The starting design was a 117-residue nanobody (VHH), modelled against a largely helical face of a phytoene/squalene synthase family protein from Hyphomicrobiales. The target sequence may represent one domain of that protein.

Target: MTHSSEALDPYIRQIRDADGDAERAAVLLTAPVFTLMRWRDVFTQHCRRAVFDEGVIYLDTLAHTLGQVRHRGNLAGTMGMASATTTLLGIIDRAGA

Starting design: QLQLVESGGGLVQAGGSLRLSCTASGSVNLMGWFRQGPGKEREFVAYIVLSDNFTYYADSVKGRFTISRDNAKNTLYLQMNSLKSEDTAVYYCAAIAFRGGRILRVWGKGTRVTVSS

Predicted complex (target, then binder):
Amino acid sequence: MTHSSEALDPYIRQIRDADGDAERAAVLLTAPVFTLMRWRDVFTQHCRRAVFDEGVIYLDTLAHTLGQVRHRGNLAGTMGMASATTTLLGIIDRAGA
Amino acid sequence: QLQLVESGGGLVQAGGSLRLSCTASGSVNLMGWFRQGPGKEREFVAYIVLSDNFTYYADSVKGRFTISRDNAKNTLYLQMNSLKSEDTAVYYCAAIAFRGGRILRVWGKGTRVTVSS
């Protein structure tokens, strides 16, 4: 898979160049949802390379939540999404202390 | 420096409503609300991704609370309806901002909400 268009996306560059899980978490939390889903495999690969399991879980949970919205017509804050989000926020808090 | 100022807390009867406000002194990428009730750990309430206005809510507040933003005023709101005694907490505004590749993480000082039976 080529990544030529990813070279222009600032969120892809930022997670690629991140120097720690706090930066990776911040990228995942602040990037547009459609950017995360359009390039989900790329974001996931960077998280896996960094052994950032919480990021992989976040991306999987987000994708699952969005699939439920399409089938149910309701974007609900699921327990999984709230938990995944809180985990990433906690990582940012502990690292930046 | 980036600062967050909350307002709108107070005493309200169960079933009532309150609107919390949080104004950021500069641009931010994500804003949200957390709360800490008496004897409890701080918990997530809601947040909004400012790049596309995508919103997330905790299950305990879904359908009762609405997060929104006024971009012109750089202000985040939390409309809290059908309040319960369990909603009693100090509510904190939080934000994330990127500045030249750095992450700035800011918390407000909090605004107290007390829901009386």

Structures and binding effects alike came from a model that predicts complexes and rates their interfaces, and none was measured. Numbering runs sequentially along each chain and follows no antibody scheme.

The binder's N29, L30, V49 and F98 surrounded target T30, whose backbone formed a hydrogen bond with binder S51. Next to these, binder D52 and F54 met target V33, while binder I103 lay against target E23 and A26. Binder Y56, Y47, F34 and R105 followed another helical stretch, touching target M81, T85, L89 and I92 respectively. Each candidate was built from, and compared with, the working design, meaning the best one up to that point.

## Candidate 1: I96V/I103N

I96V/I103N was predicted to bind worse than the starting design. Binder I96 had grazed target A26, T30 and I92, and binder I103 had rested on target E23 and A26. Afterward, the model could not place the binder reliably. Shortening one nonpolar side chain and making the other polar may have loosened the packing, but the two effects were not separated.

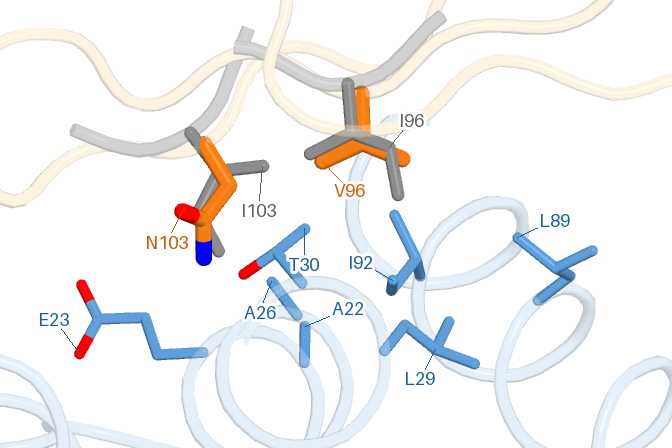
Binder I96V/I103N near target E23, A26, T30 and I92, with old side chains in gray, new ones in orange and target residues in blue. Throughout, dashed lines are the polar contacts of just the one model drawn; the text follows the consensus of the predictions, so the two can differ.

## Candidate 2: V49D

V49D was inferior by the score. Binder V49 had sat against target T30, and the aspartate variant had no dependable pose. A carboxylate is costly to remove from water, which probably made it a poor replacement for this small nonpolar contact.

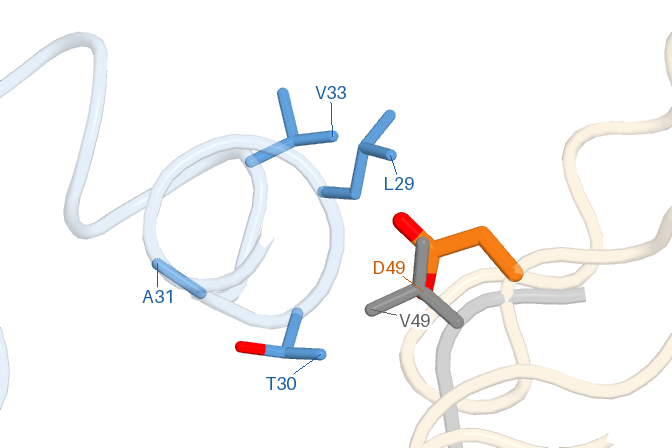
Binder V49D with target L29, T30, A31 and V33.

## Candidate 3: N29A

N29A was predicted to be tolerated, with no gain, and was not kept. Alanine touched target T30 as asparagine had, suggesting that the amide was dispensable. Elsewhere, contacts were traded: binder F98 lost target Q14 and V27, for example, while binder R105 gained target L89.

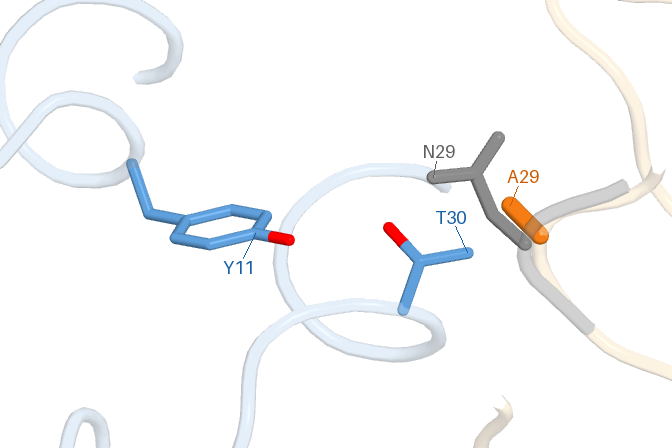
Binder N29A beside target Y11 and T30.

## Candidate 4: I96N

With I96N, predicted affinity was lower. Although binder I96 had only brushed target A26, T30 and I92, its replacement left the complex uncertain. The isoleucine may have filled a nonpolar space or supported the binder's long CDR3 loop, roles for which a polar amide is poorly suited.

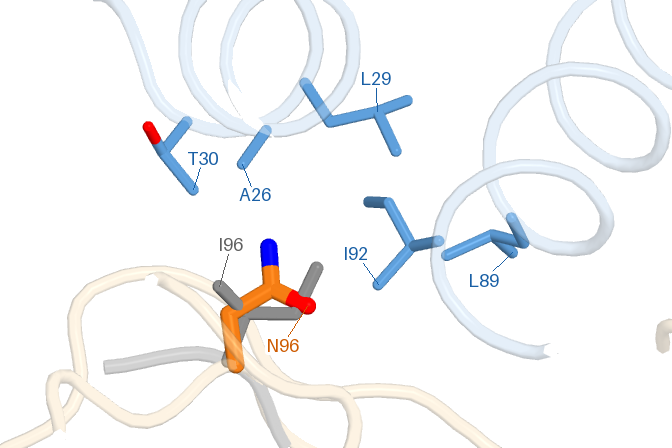
Binder I96N laid onto the earlier design's pose, among target A26, L29, T30, L89 and I92.

## Candidate 5: F98W/R105P

F98W/R105P came out level by the score, so the starting design stayed. Tryptophan covered the same target residues as phenylalanine: Q14, A26, V27 and T30. Proline still touched target I92, but lost arginine's hydrogen bond to that residue's backbone and its contact with target G96. Both substitutions could have been neutral, or one could have offset the other.

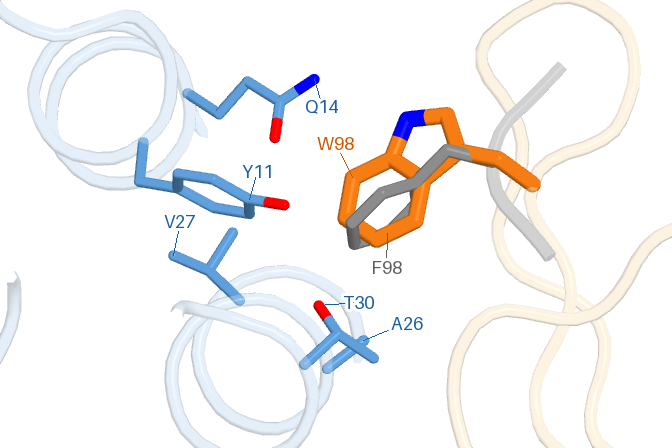
Binder F98W with target Q14, A26, V27 and T30.

## Candidate 6: T55S

T55S left predicted affinity about the same and was not carried forward. Neither side chain made a consistent contact with the target, which fits the indifference to losing a methyl group. Farther away, binder R105 exchanged its contacts with target I92 for a salt bridge to target D93.

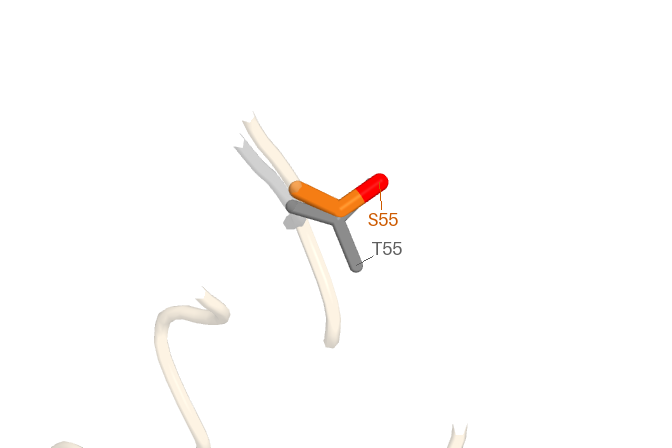
Binder T55S, with no target residue near enough to be drawn.

## Candidate 7: Y47E

Y47E made the nanobody less likely to bind, by the model. The tyrosine had leaned on target T85, and with glutamate no trustworthy arrangement emerged. The likely cost was the exchange of a broad aromatic surface for a charge, beside a helix that presents nonpolar residues such as target L89.

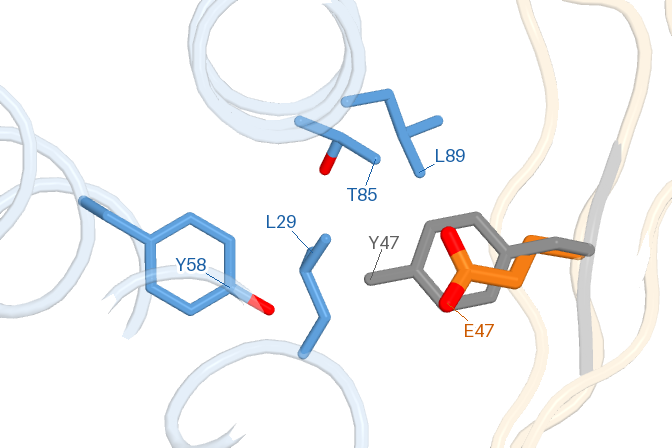
Binder Y47E laid onto the earlier design's pose, near target L29, Y58, T85 and L89.

## Candidate 8: R105G

R105G was predicted to be damaging. The arginine had touched target I92 and G96 and formed a hydrogen bond with the I92 backbone, and without it the binder's placement was doubtful. Glycine has no side chain to cover that surface and may also have made the loop too flexible.

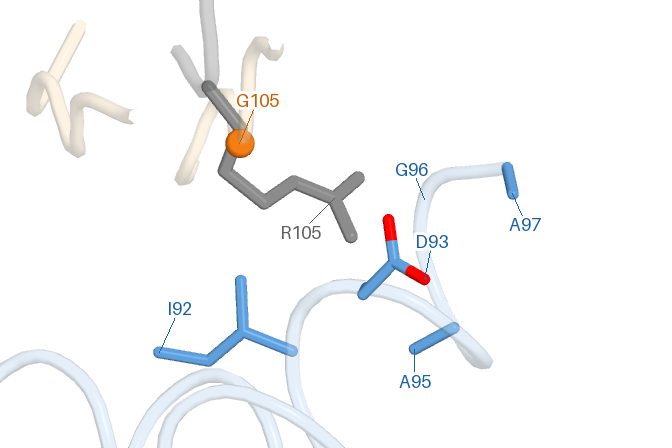
Binder R105G beside target I92, D93 and G96.

## Candidate 9: I103M

I103M was superior by the score and became the working design. Isoleucine had contacted target E23 and A26, whereas methionine kept A26, gave up E23 and reached target A22 and I92. Its longer, unbranched side chain apparently suited a nonpolar site spanning two helical stretches.

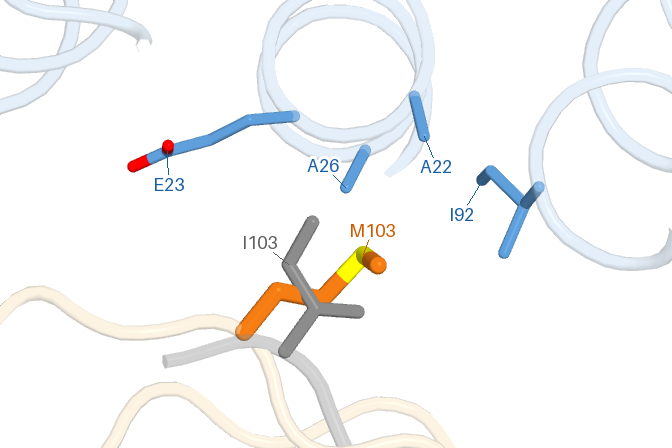
Binder I103M among target A22, E23, A26 and I92.

## Candidate 10: N29D

N29D was predicted to bind far better and joined I103M in the working design. Aspartate lay against target T30 just as asparagine had, and the only other difference was a lost contact between binder R105 and target G96. The contacts did not explain so large a gain. The two side chains have nearly the same shape, so an effect of charge is possible.

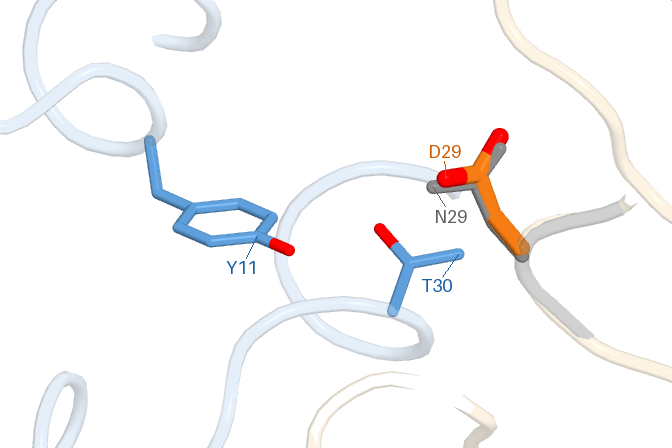
Binder N29D beside target Y11 and T30.

## Candidate 11: S51T

For S51T, predicted affinity was far lower. Serine had formed a hydrogen bond with the backbone of target T30 while fitting against target P32, but the threonine variant could not be positioned with confidence. Threonine retains the hydroxyl, so its extra methyl group probably crowded the site or turned that hydroxyl away from its partner.

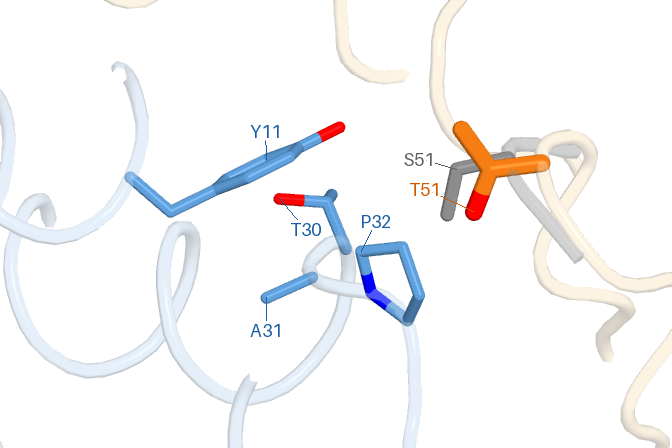
Binder S51T with target T30, A31 and P32.

## Candidate 12: D52F

D52F proved inferior by the score. Aspartate had touched target P32 and formed a hydrogen bond with the backbone of target V33. Phenylalanine instead met target M81 and T85 in a shifted pose, in which binder F34 and F44 lost target L89 and binder Y47 lost target T85. New contacts from binder V49 and S51 apparently did not make up for those losses.

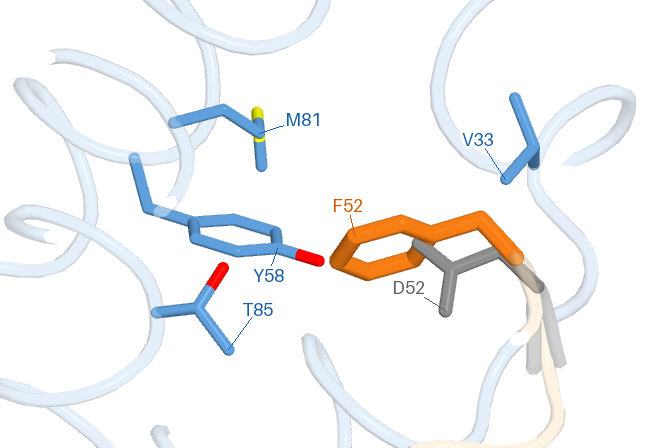
Binder D52F, with the old binder laid onto the new pose, near target V33, Y58, M81 and T85.

## Candidate 13: D29N/R105Q

D29N/R105Q was far less likely to bind, by the model. In the working design, binder D29 touched target T30, and binder R105 lay on target I92 and formed a salt bridge with target D93. The candidate yielded no reliable complex. Undoing N29D could account for much of the drop. Glutamine also cannot form a salt bridge, but its share of the loss was unresolved.

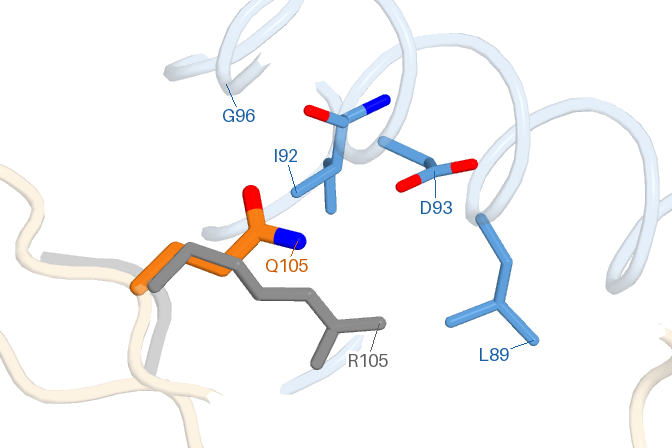
Binder R105Q near target L89, I92, D93 and G96.

## Candidate 14: F98W

F98W on its own was predicted to be advantageous and was carried forward. Tryptophan preserved the contacts with target Q14, A26, V27 and T30 and added a hydrogen bond to T30, which phenylalanine's ring cannot donate. That plausibly outweighed the loss of binder L30's contact with target T30 and of binder R102's salt bridge with target D19. R105P may have masked this benefit in candidate 5, although the background sequence also differed.

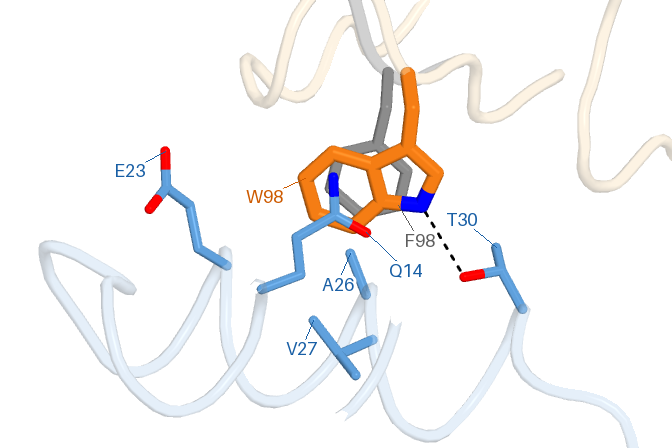
Binder F98W among target Q14, E23, A26, V27 and T30.

## Candidate 15: D52A/R105G

D52A/R105G was predicted to bind far worse. Neither new residue held a steady contact, so the binder lost the packing these positions had given to target P32 and I92, the hydrogen bond to target V33 and the salt bridge to target D93. R105G had already been unfavorable alone, and the separate cost of D52A remained unknown.

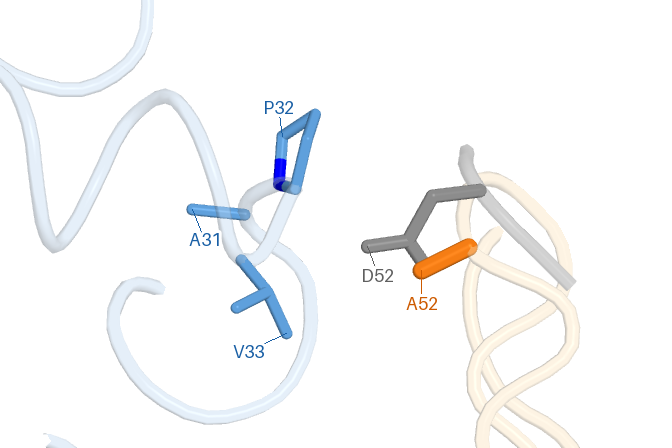
Binder D52A beside target A31, P32 and V33.

## Candidate 16: M103L

M103L was greatly inferior by the score. Of methionine's three target partners, A22, A26 and I92, leucine retained only A26, and binder I96 also lost target T30. Leucine is nonpolar too, but branched and shorter. Together with the isoleucine result, this suggested that reach and shape mattered here as well as hydrophobicity.

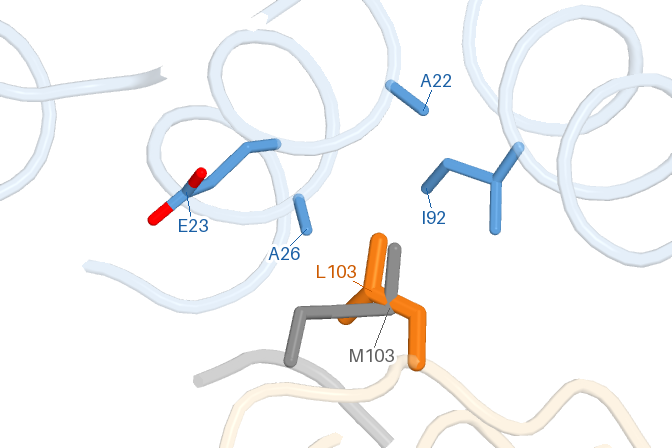
Binder M103L among target A22, E23, A26 and I92.

## Candidate 17: F54S/Y56N

With F54S/Y56N, predicted affinity was higher, and both substitutions entered the working design. Binder F54 had rested on target V33, while binder Y56 had touched target M81 and formed a hydrogen bond with target Y58. Serine only skimmed V33, and asparagine only skimmed target M81 and T85. Elsewhere, binder R102 gained a salt bridge with target E23. The thinner local contacts did not explain the gain, though removing bulk may have let the binder settle better. Neither substitution was tested alone.

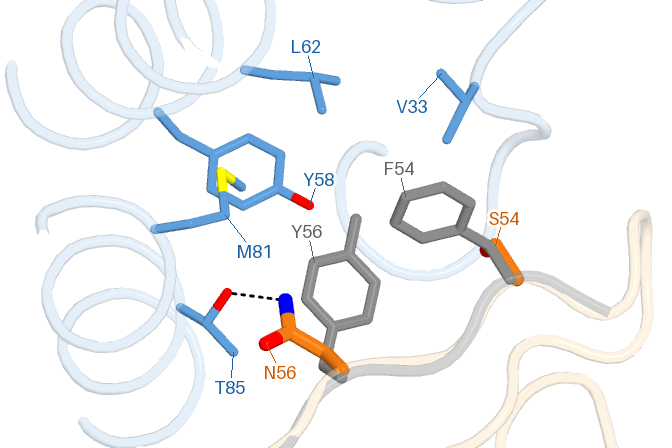
Binder F54S/Y56N with target V33, Y58, M81 and T85.

## Candidate 18: R102N

R102N was about as likely to bind, by the model, and was not kept. Arginine had lain against target E23 and formed a salt bridge with it, whereas asparagine made no lasting contact. Binder W98 lost target E23 as well. The salt bridge therefore seemed to contribute little, which also argues against it as the cause of the preceding gain.

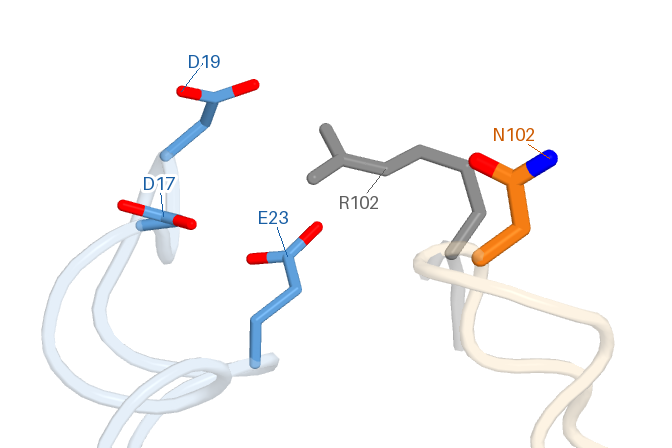
Binder R102N near target D17, D19 and E23.

## The resulting design

Candidate 17 was the best overall. It carried N29D/F54S/Y56N/F98W/I103M and was predicted to bind far better than the starting design, with a confidently modelled interface.

Final design: QLQLVESGGGLVQAGGSLRLSCTASGSVDLMGWFRQGPGKEREFVAYIVLSDNSTNYADSVKGRFTISRDNAKNTLYLQMNSLKSEDTAVYYCAAIAWRGGRMLRVWGKGTRVTVSS

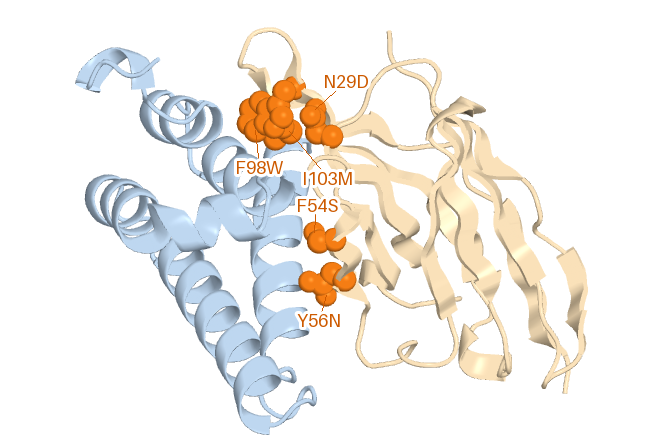
The whole final complex, with the target in pale blue, the binder in pale orange and side chains that differ from the start as orange spheres.

## What the predictions favored

Around target A26 and T30, the predictions favored close nonpolar packing with a few well-placed hydrogen bonds. On the binder, that meant tryptophan at 98 to cover the helix and bond to target T30, methionine at 103 to span target A22, A26 and I92, and nonpolar side chains at 49 and 96. Aspartate was strongly preferred at binder position 29, for reasons the contacts left open.

Along the target backbone from T30 to V33, the model favored binder S51 and D52 as compact hydrogen-bonding partners. Against target T85 and L89 it retained the binder's aromatic F34, F44 and Y47, of which only Y47 was varied. Binder R105 covered target I92 and paired with target D93, although proline was tolerated there alongside F98W. Small polar residues were favored as a pair at binder positions 54 and 56, and positions 55 and 102 accepted the substitutions tried.

The changes to avoid in the binder, by these predictions, were acidic residues at 47 or 49, asparagine at 96, threonine at 51, phenylalanine at 52, leucine at 103 and glycine at 105. At 51 and 103, even a conservative substitution carried a large predicted cost.